# Reading a nanobody interface with a thioredoxin-like protein

A helical lysine stands out at this site, offering a binder both a charged tip to pair with and a long hydrocarbon stem to lean on. It belongs to the target, a thioredoxin-like fold domain-containing protein from Alphaproteobacteria. Every structure and binding effect described here is computed rather than measured.

Target sequence: MGNFLKSASLSIILLFSVATSQAAELLMFEHVGCVVCKKFKAEMLPKYLTSKYAKEMPIRSIVAGDDAAYEGITLKSYPFYYSPTFILVEDNKELVRIRGFGGEELFWQQIANIYANHKHKFKS

Starting nanobody: EVQLVESGGGLVQAGGSLRLSCAASGSISSIELMGWYRQAPGKQRVVVASIFSDGTADYSNSVKGRFTISRDNAKNTVYLQMNSLKPEDTAVYYCWLFVRGRPLYWGQGTQVTVSS

Numbering runs sequentially along each chain, without an antibody scheme. The lysine is the target's Lys41, on a helical surface that includes Lys38, Ala42, Leu45, Pro46 and Leu49. Nearby target strands carry Glu30, Ile59, Arg60, Ser61 and Val63. The nanobody meets this site with its binding loops, CDR1 to CDR3, and part of its framework. All replacements are in the nanobody, and each variant is compared with the parent sequence, meaning the best design so far.

1. Methionine in place of Leu33 in CDR1, with phenylalanine in place of Pro103 in CDR3, is expected to hurt. In the parent sequence, Leu33 rests against the target's Lys41, while Pro103 only grazes the target's Arg60. The variant cannot be placed reliably on the target, so contacts cannot say which replacement is responsible. Neither is kept.

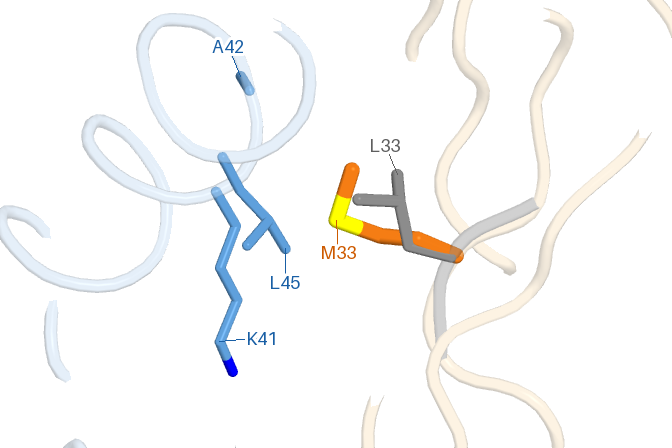
Methionine in place of Leu33, overlaid on the parent's pose near target Lys41, Ala42 and Leu45, with the old side chain gray, the new one orange and target residues blue. These views use one predicted model apiece and draw its polar contacts as dashes; only those that persist from model to model count as bonds in the text.

2. Leucine in place of Phe52 and asparagine in place of Asp58, both in CDR2, leave predicted affinity about the same. The phenyl ring covers target Lys38, Lys41 and Ala42, whereas leucine reaches only Lys38; position 58 stays peripheral. Contacts shift elsewhere, and gains such as binder Leu33 meeting target Leu45 may compensate. The parent sequence stays.

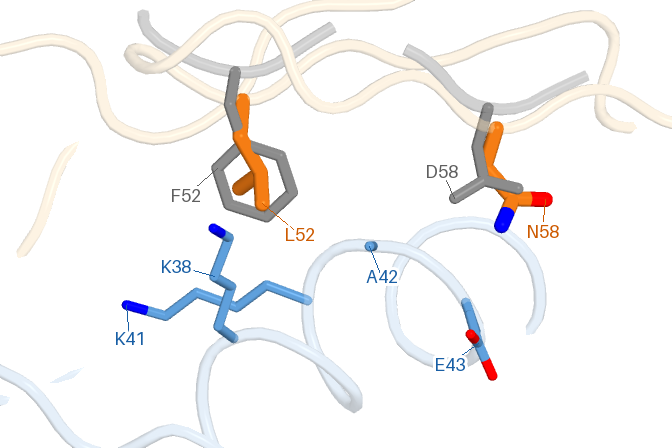
Leucine in place of Phe52 and asparagine in place of Asp58, with target Lys38, Lys41, Ala42 and Glu43.

3. Leucine in place of Glu32 in CDR1 and tryptophan in place of Asp54 in CDR2 are expected to reduce affinity sharply. Glu32 forms a salt bridge with target Lys41, and Asp54 with target Lys38. Hydrophobic side chains cannot supply this charge pairing, which may explain why no dependable binding mode emerges. The pair is dropped.

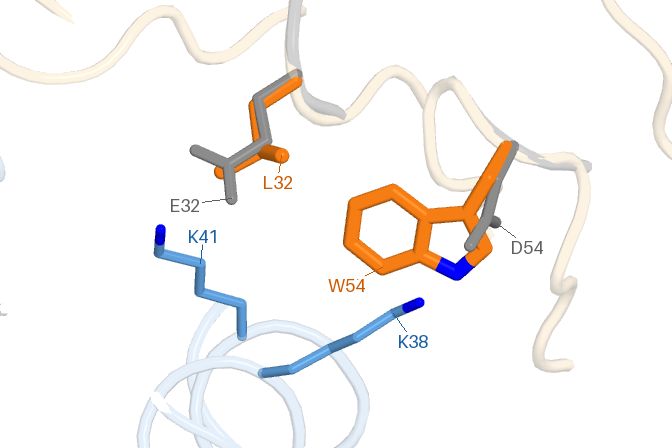
Leucine in place of Glu32 and tryptophan in place of Asp54, overlaid on the parent's pose beside target Lys38 and Lys41.

4. With methionine in place of Ser50 and histidine in place of Asp54, both in CDR2, predicted binding is much weaker. The variant's placement is uncertain, and it is set aside. Mostly neutral histidine probably forfeits the salt bridge to target Lys38, and methionine may crowd target Ala42 and Pro46, which serine merely brushes.

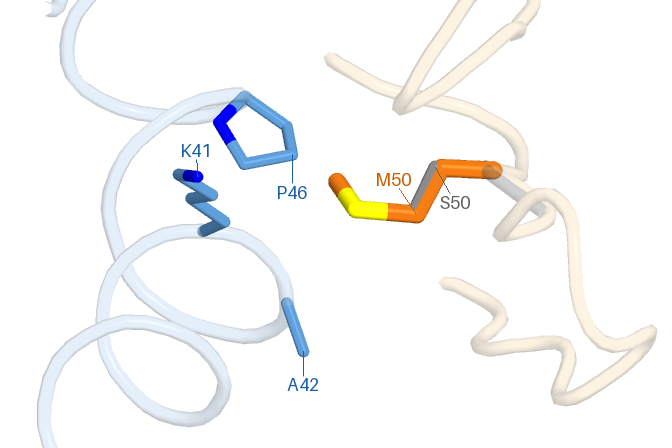
Methionine in place of Ser50, overlaid on the parent's pose near target Lys41, Ala42 and Pro46.

5. Threonine in place of Glu32, with valine in place of Thr56 in CDR2, is expected to hurt badly. Threonine is short and uncharged, a poor substitute in the salt bridge with target Lys41, while valine removes a hydroxyl near target Lys38. Either could matter, but there is no trustworthy complex to inspect. The parent sequence stands.

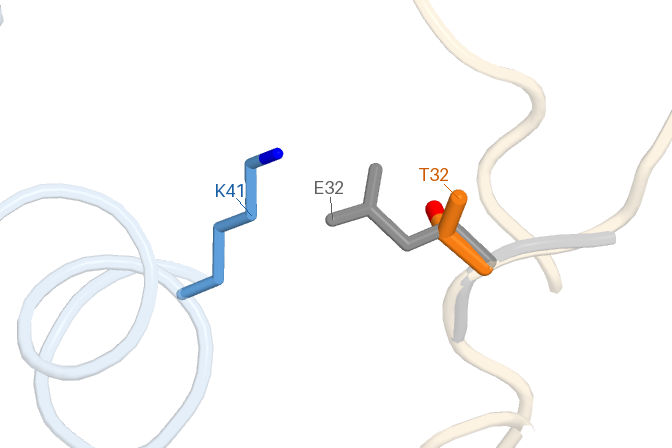
Threonine in place of Glu32, overlaid on the parent's pose beside target Lys41.

6. Arginine in place of Asp58 and glutamine in place of Phe98 in CDR3 bring a large predicted loss. Phe98 lies against target Lys41, Leu45 and Ser61, spanning helix and strand. Polar glutamine probably fills that space poorly, and arginine adds positive charge facing a lysine-bearing helix. The variant has no settled orientation and is discarded.

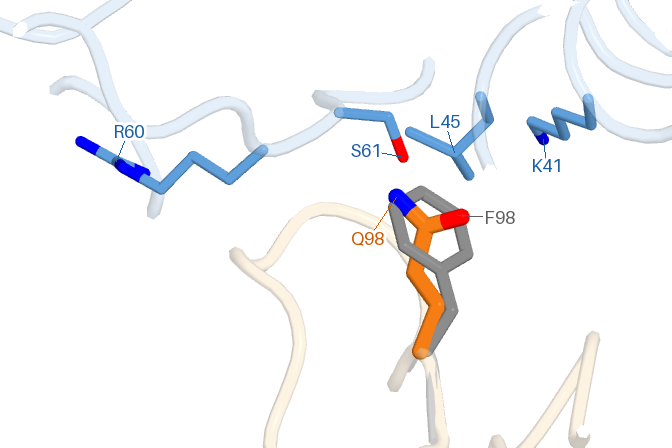
Glutamine in place of Phe98, overlaid on the parent's pose among target Lys41, Leu45, Arg60 and Ser61.

7. In CDR3, serine in place of Arg100 and leucine in place of Gly101 are expected to reduce affinity greatly. Arg100 pairs with target Glu30, although it sits near the like charge of target Lys41. Gly101 hydrogen-bonds to target Ser61, backbone to backbone. The replacements may unsettle this loop, but without a reliable pose the cause stays open. Neither is retained.

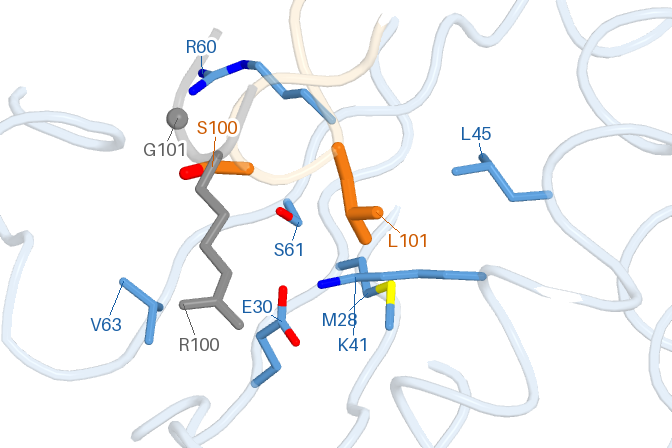
Serine in place of Arg100 and leucine in place of Gly101, overlaid on the parent's pose near target Glu30, Lys41 and Ser61.

8. Phenylalanine in place of Pro103 and alanine in place of Leu104, both in CDR3, are expected to enhance affinity greatly. Where proline hardly meets the target, phenylalanine lies across its Glu25, Pro58, Ile59 and Arg60. Alanine settles against target Leu49, which leucine only skims. Binder Tyr37 also gains a hydrogen bond to the backbone of target Pro46, and binder Thr56 to target Lys38, suggesting that the nanobody seats itself differently. This variant becomes the parent sequence.

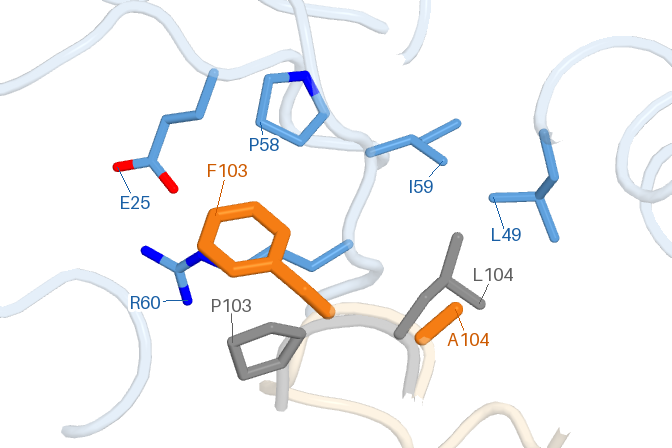
Phenylalanine in place of Pro103 and alanine in place of Leu104, with target Glu25, Leu49, Pro58, Ile59 and Arg60.

9. Tyrosine in place of Gly101 and lysine in place of Arg102, again in CDR3, are expected to hurt severely. The Gly101 backbone bonds to target Arg60 and Ser61, while Arg102 makes only glancing contact. A bulky ring might disrupt that pairing, though the modelled complex is too uncertain to tell. Both are left behind.

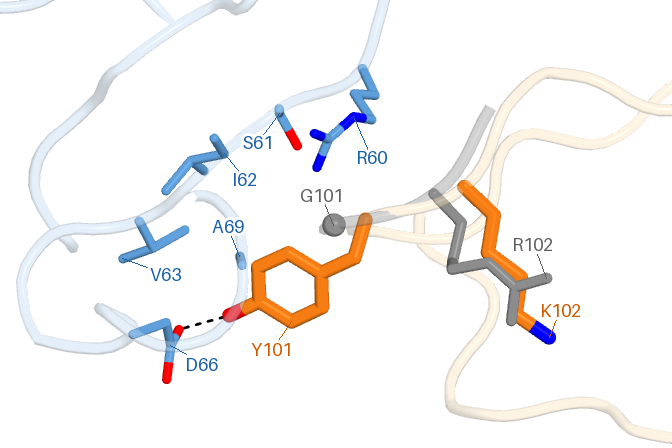
Tyrosine in place of Gly101 and lysine in place of Arg102, near target Arg60, Ser61, Val63 and Asp66.

10. Isoleucine in place of Leu33, together with aspartate in place of Thr56, is expected to help. Isoleucine preserves the packing against target Lys41. Aspartate turns a hydrogen bond with target Lys38 into a salt bridge, joining binder Asp54 at that lysine. The added charge pairing is the likelier cause, although it is not tested alone. Both replacements enter the parent sequence.

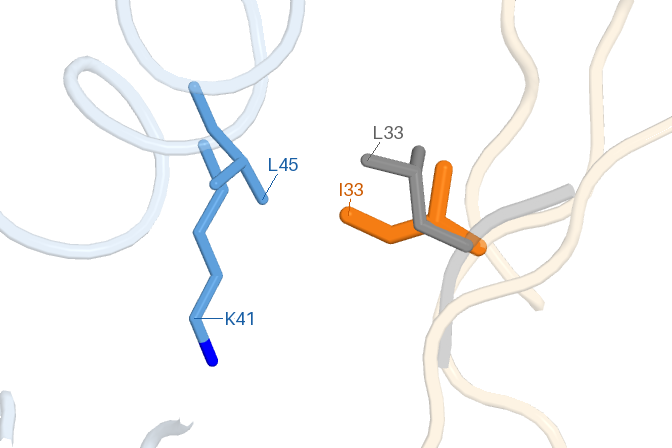
Isoleucine in place of Leu33, with target Lys41 and Leu45.

11. With aspartate in place of Glu32 and tyrosine in place of Phe98, predicted affinity falls steeply. The shorter acid keeps the salt bridge to target Lys41 but no longer lies against it. Tyrosine retains the ring's contacts and adds hydrogen bonding to target Ser61. Lost packing, or the cost of stripping water from a hydroxyl, may outweigh that gain. These conservative-looking changes are rejected.

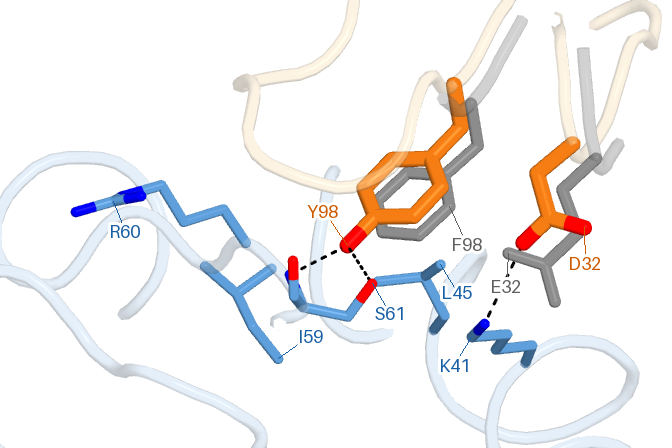
Aspartate in place of Glu32 and tyrosine in place of Phe98, with target Lys41, Leu45, Arg60 and Ser61.

12. Tyrosine in place of Ile33 and serine in place of Asp56 are expected to reduce affinity substantially. Tyrosine reaches target Leu45 and bonds to the backbone of target Lys41, while serine trades the salt bridge with target Lys38 for a hydrogen bond. The lost charge may contribute, or the ring may fit less comfortably than its contacts suggest. The parent sequence is unchanged.

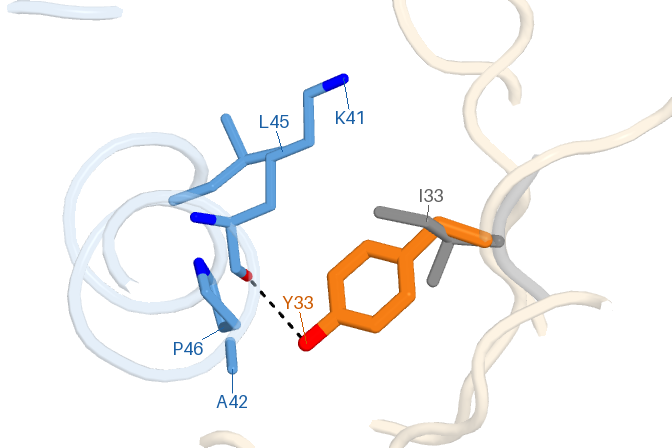
Tyrosine in place of Ile33, with target Lys41, Ala42, Leu45 and Pro46.

13. Tyrosine in place of Asp58 and glycine in place of Phe103 are expected to enhance affinity. Tyrosine rests on target Ala42, which aspartate scarcely reaches. Yet glycine gives up phenylalanine's broad packing, and binder Arg100 loses its salt bridge to target Glu30. Contacts alone therefore explain the gain poorly; covering Ala42 or freeing the CDR3 backbone may contribute. Both replacements are carried forward.

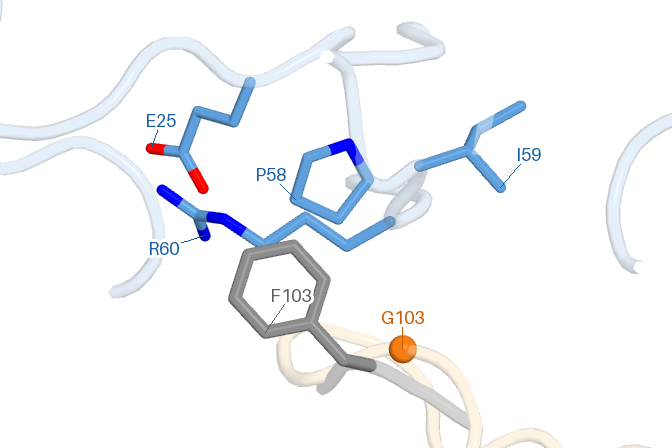
Glycine in place of Phe103, with target Glu25, Pro58, Ile59 and Arg60.

14. Tryptophan in place of Asp54, paired with glutamine in place of Gly101, is expected to hurt. Glutamine preserves the backbone hydrogen bonds and adds contact with target Asp66 and Ala69. Tryptophan leans on target Lys38 but cannot balance its charge, making the lost salt bridge the more plausible cause. The variant is not adopted.

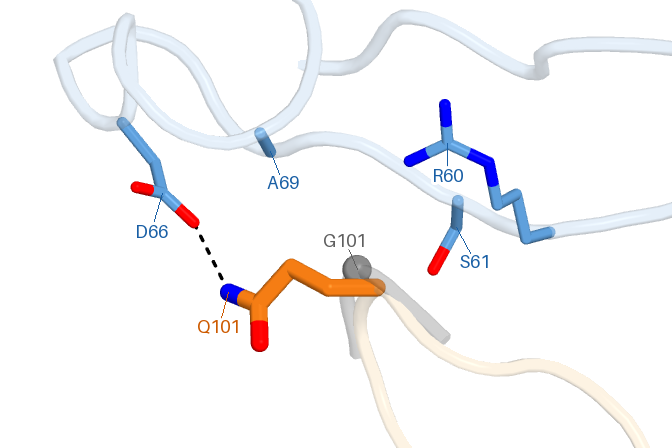
Glutamine in place of Gly101, with target Arg60, Ser61, Asp66 and Ala69.

15. Valine in place of Phe52 and asparagine in place of Gly103 make predicted binding far weaker. Valine touches target Lys38 but loses Lys41 and Ala42, and asparagine stays at the margin. Leucine loses the same contacts in variant 2 without a net penalty, so valine's shorter, branched shape or the loss of glycine's flexibility may matter. Despite new contacts elsewhere, the pair is dropped.

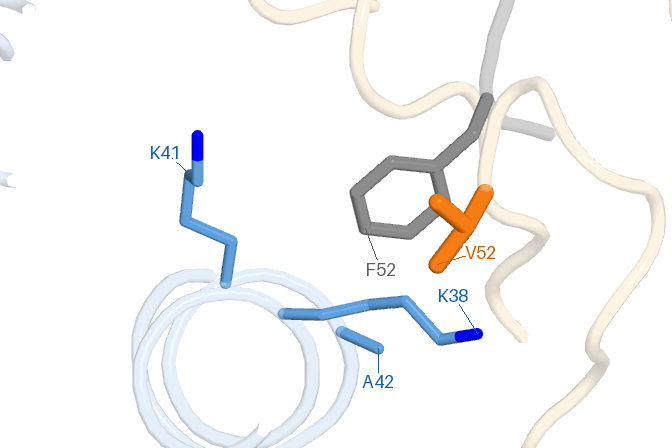
Valine in place of Phe52, with target Lys38, Lys41 and Ala42.

16. Glutamate in place of Arg100 and arginine in place of Gly101 are expected to be roughly neutral. Arg101 keeps the backbone bonds and forms a salt bridge with target Asp66, but Glu100, still against target Val63, brings a negative charge near that same aspartate. Attraction and repulsion may cancel. The parent sequence remains, although glycine appears not to be essential here.

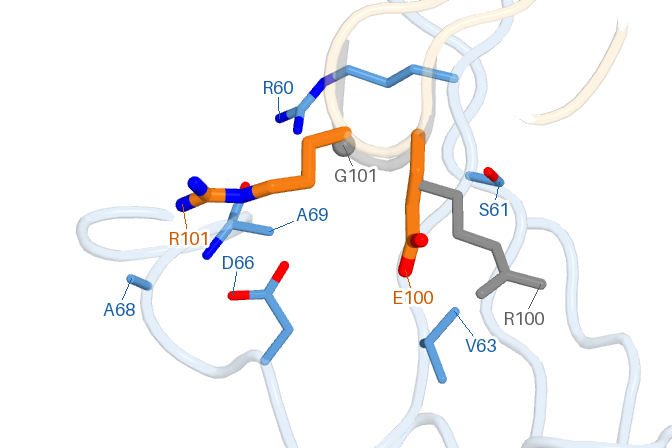
Glutamate in place of Arg100 and arginine in place of Gly101, with target Arg60, Ser61, Val63 and Asp66.

17. Isoleucine in place of Phe98 and serine in place of Gly101 are expected to hurt greatly. Serine maintains the backbone bonds, but isoleucine holds only target Leu45, letting go of Arg60 and Ser61. Binder Arg100 also leaves target Val63. Without the ring, CDR3 seems to lose much of its packing along the strand. Neither replacement is kept.

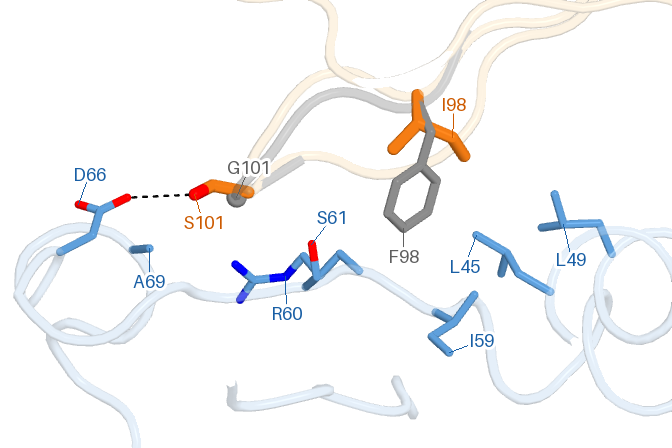
Isoleucine in place of Phe98 and serine in place of Gly101, with target Leu45, Arg60, Ser61 and Asp66.

18. Serine in place of Asp56 and tryptophan in place of Phe98 produce little predicted change. Tryptophan keeps phenylalanine's contacts, extends to target Ile59 and hydrogen-bonds to target Ser61. Serine again surrenders a salt bridge with target Lys38, and binder Arg100 slips off target Val63. The larger ring may offset those losses, but the parent sequence holds.

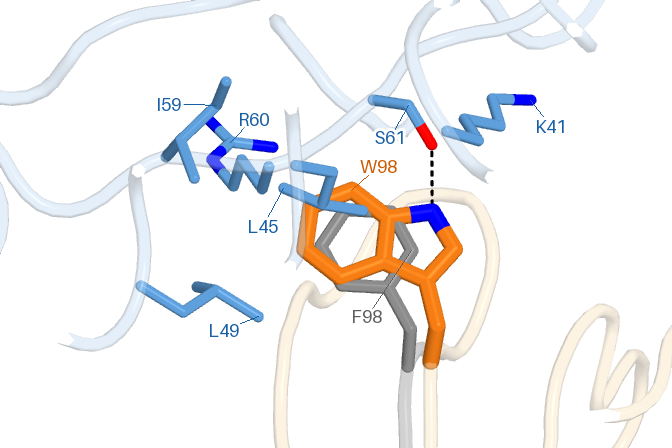
Tryptophan in place of Phe98, with target Leu45, Ile59, Arg60 and Ser61.

19. Leucine in place of Phe52 and leucine in place of Arg100 are expected to reduce affinity. Leu52 again loses target Lys41 and Ala42. Leu100 stays against target Val63 and removes a repulsion with Lys41, yet this does not rescue the variant. Since Leu52 is tolerated in variant 2, the cause remains unclear. The parent sequence is retained.

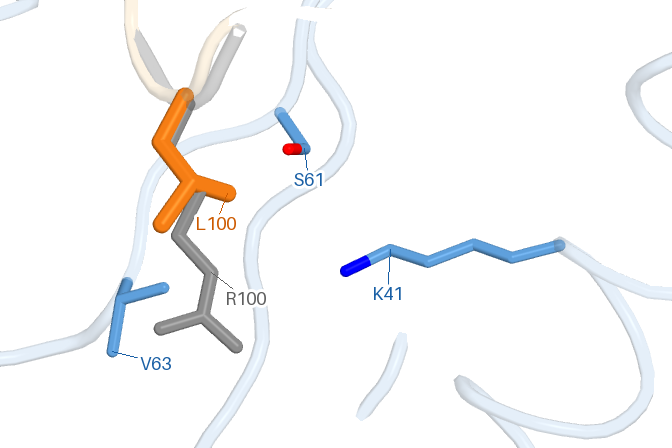
Leucine in place of Arg100, with target Lys41, Ser61 and Val63.

The best design overall is variant 13, predicted to bind far better than the starting nanobody. It carries isoleucine in place of Leu33, aspartate in place of Thr56, tyrosine in place of Asp58, glycine in place of Pro103 and alanine in place of Leu104, and its interface is modelled with confidence.

Final sequence: EVQLVESGGGLVQAGGSLRLSCAASGSISSIEIMGWYRQAPGKQRVVVASIFSDGDAYYSNSVKGRFTISRDNAKNTVYLQMNSLKPEDTAVYYCWLFVRGRGAYWGQGTQVTVSS

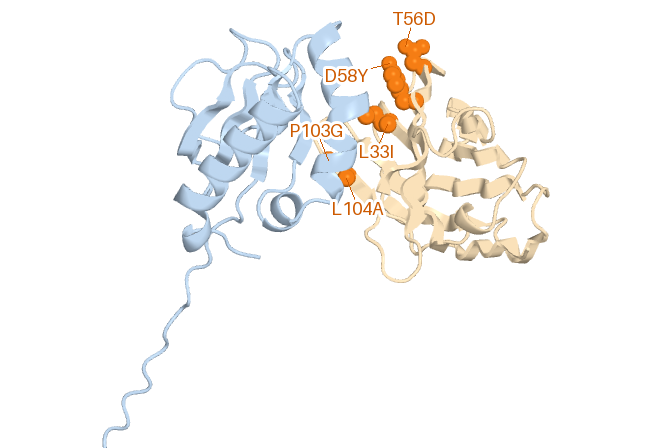
The final complex, with the target pale blue, the nanobody pale orange and side chains that differ from the start as orange spheres.

For this target, the predictions favor acids facing the helical lysines: binder Glu32 at target Lys41, and binder Asp54 and Asp56 at target Lys38. Around these they favor hydrophobic cover from the binder's Ile33, Phe52 and Tyr58. Farther along, binder Tyr37 and Val47 meet target Pro46, while binder Trp96, Ala104 and Trp106 gather around target Leu49.

At the target's strand, the predictions favor phenylalanine, or possibly tryptophan, at binder position 98, spanning target Leu45, Arg60 and Ser61. They also favor a backbone at binder position 101 that pairs with Ser61, followed by small residues at 103 and 104.

The predictions argue against removing the binder's acids at 32 or 54, shortening Glu32, or putting glutamine, isoleucine or tyrosine at 98. Tyrosine at 33, valine at 52, and leucine or tyrosine at 101 are also suspect. Because the replacements come in pairs, each preference is an inference, but together they favor preserving charge pairing and close fit over simply adding contacts.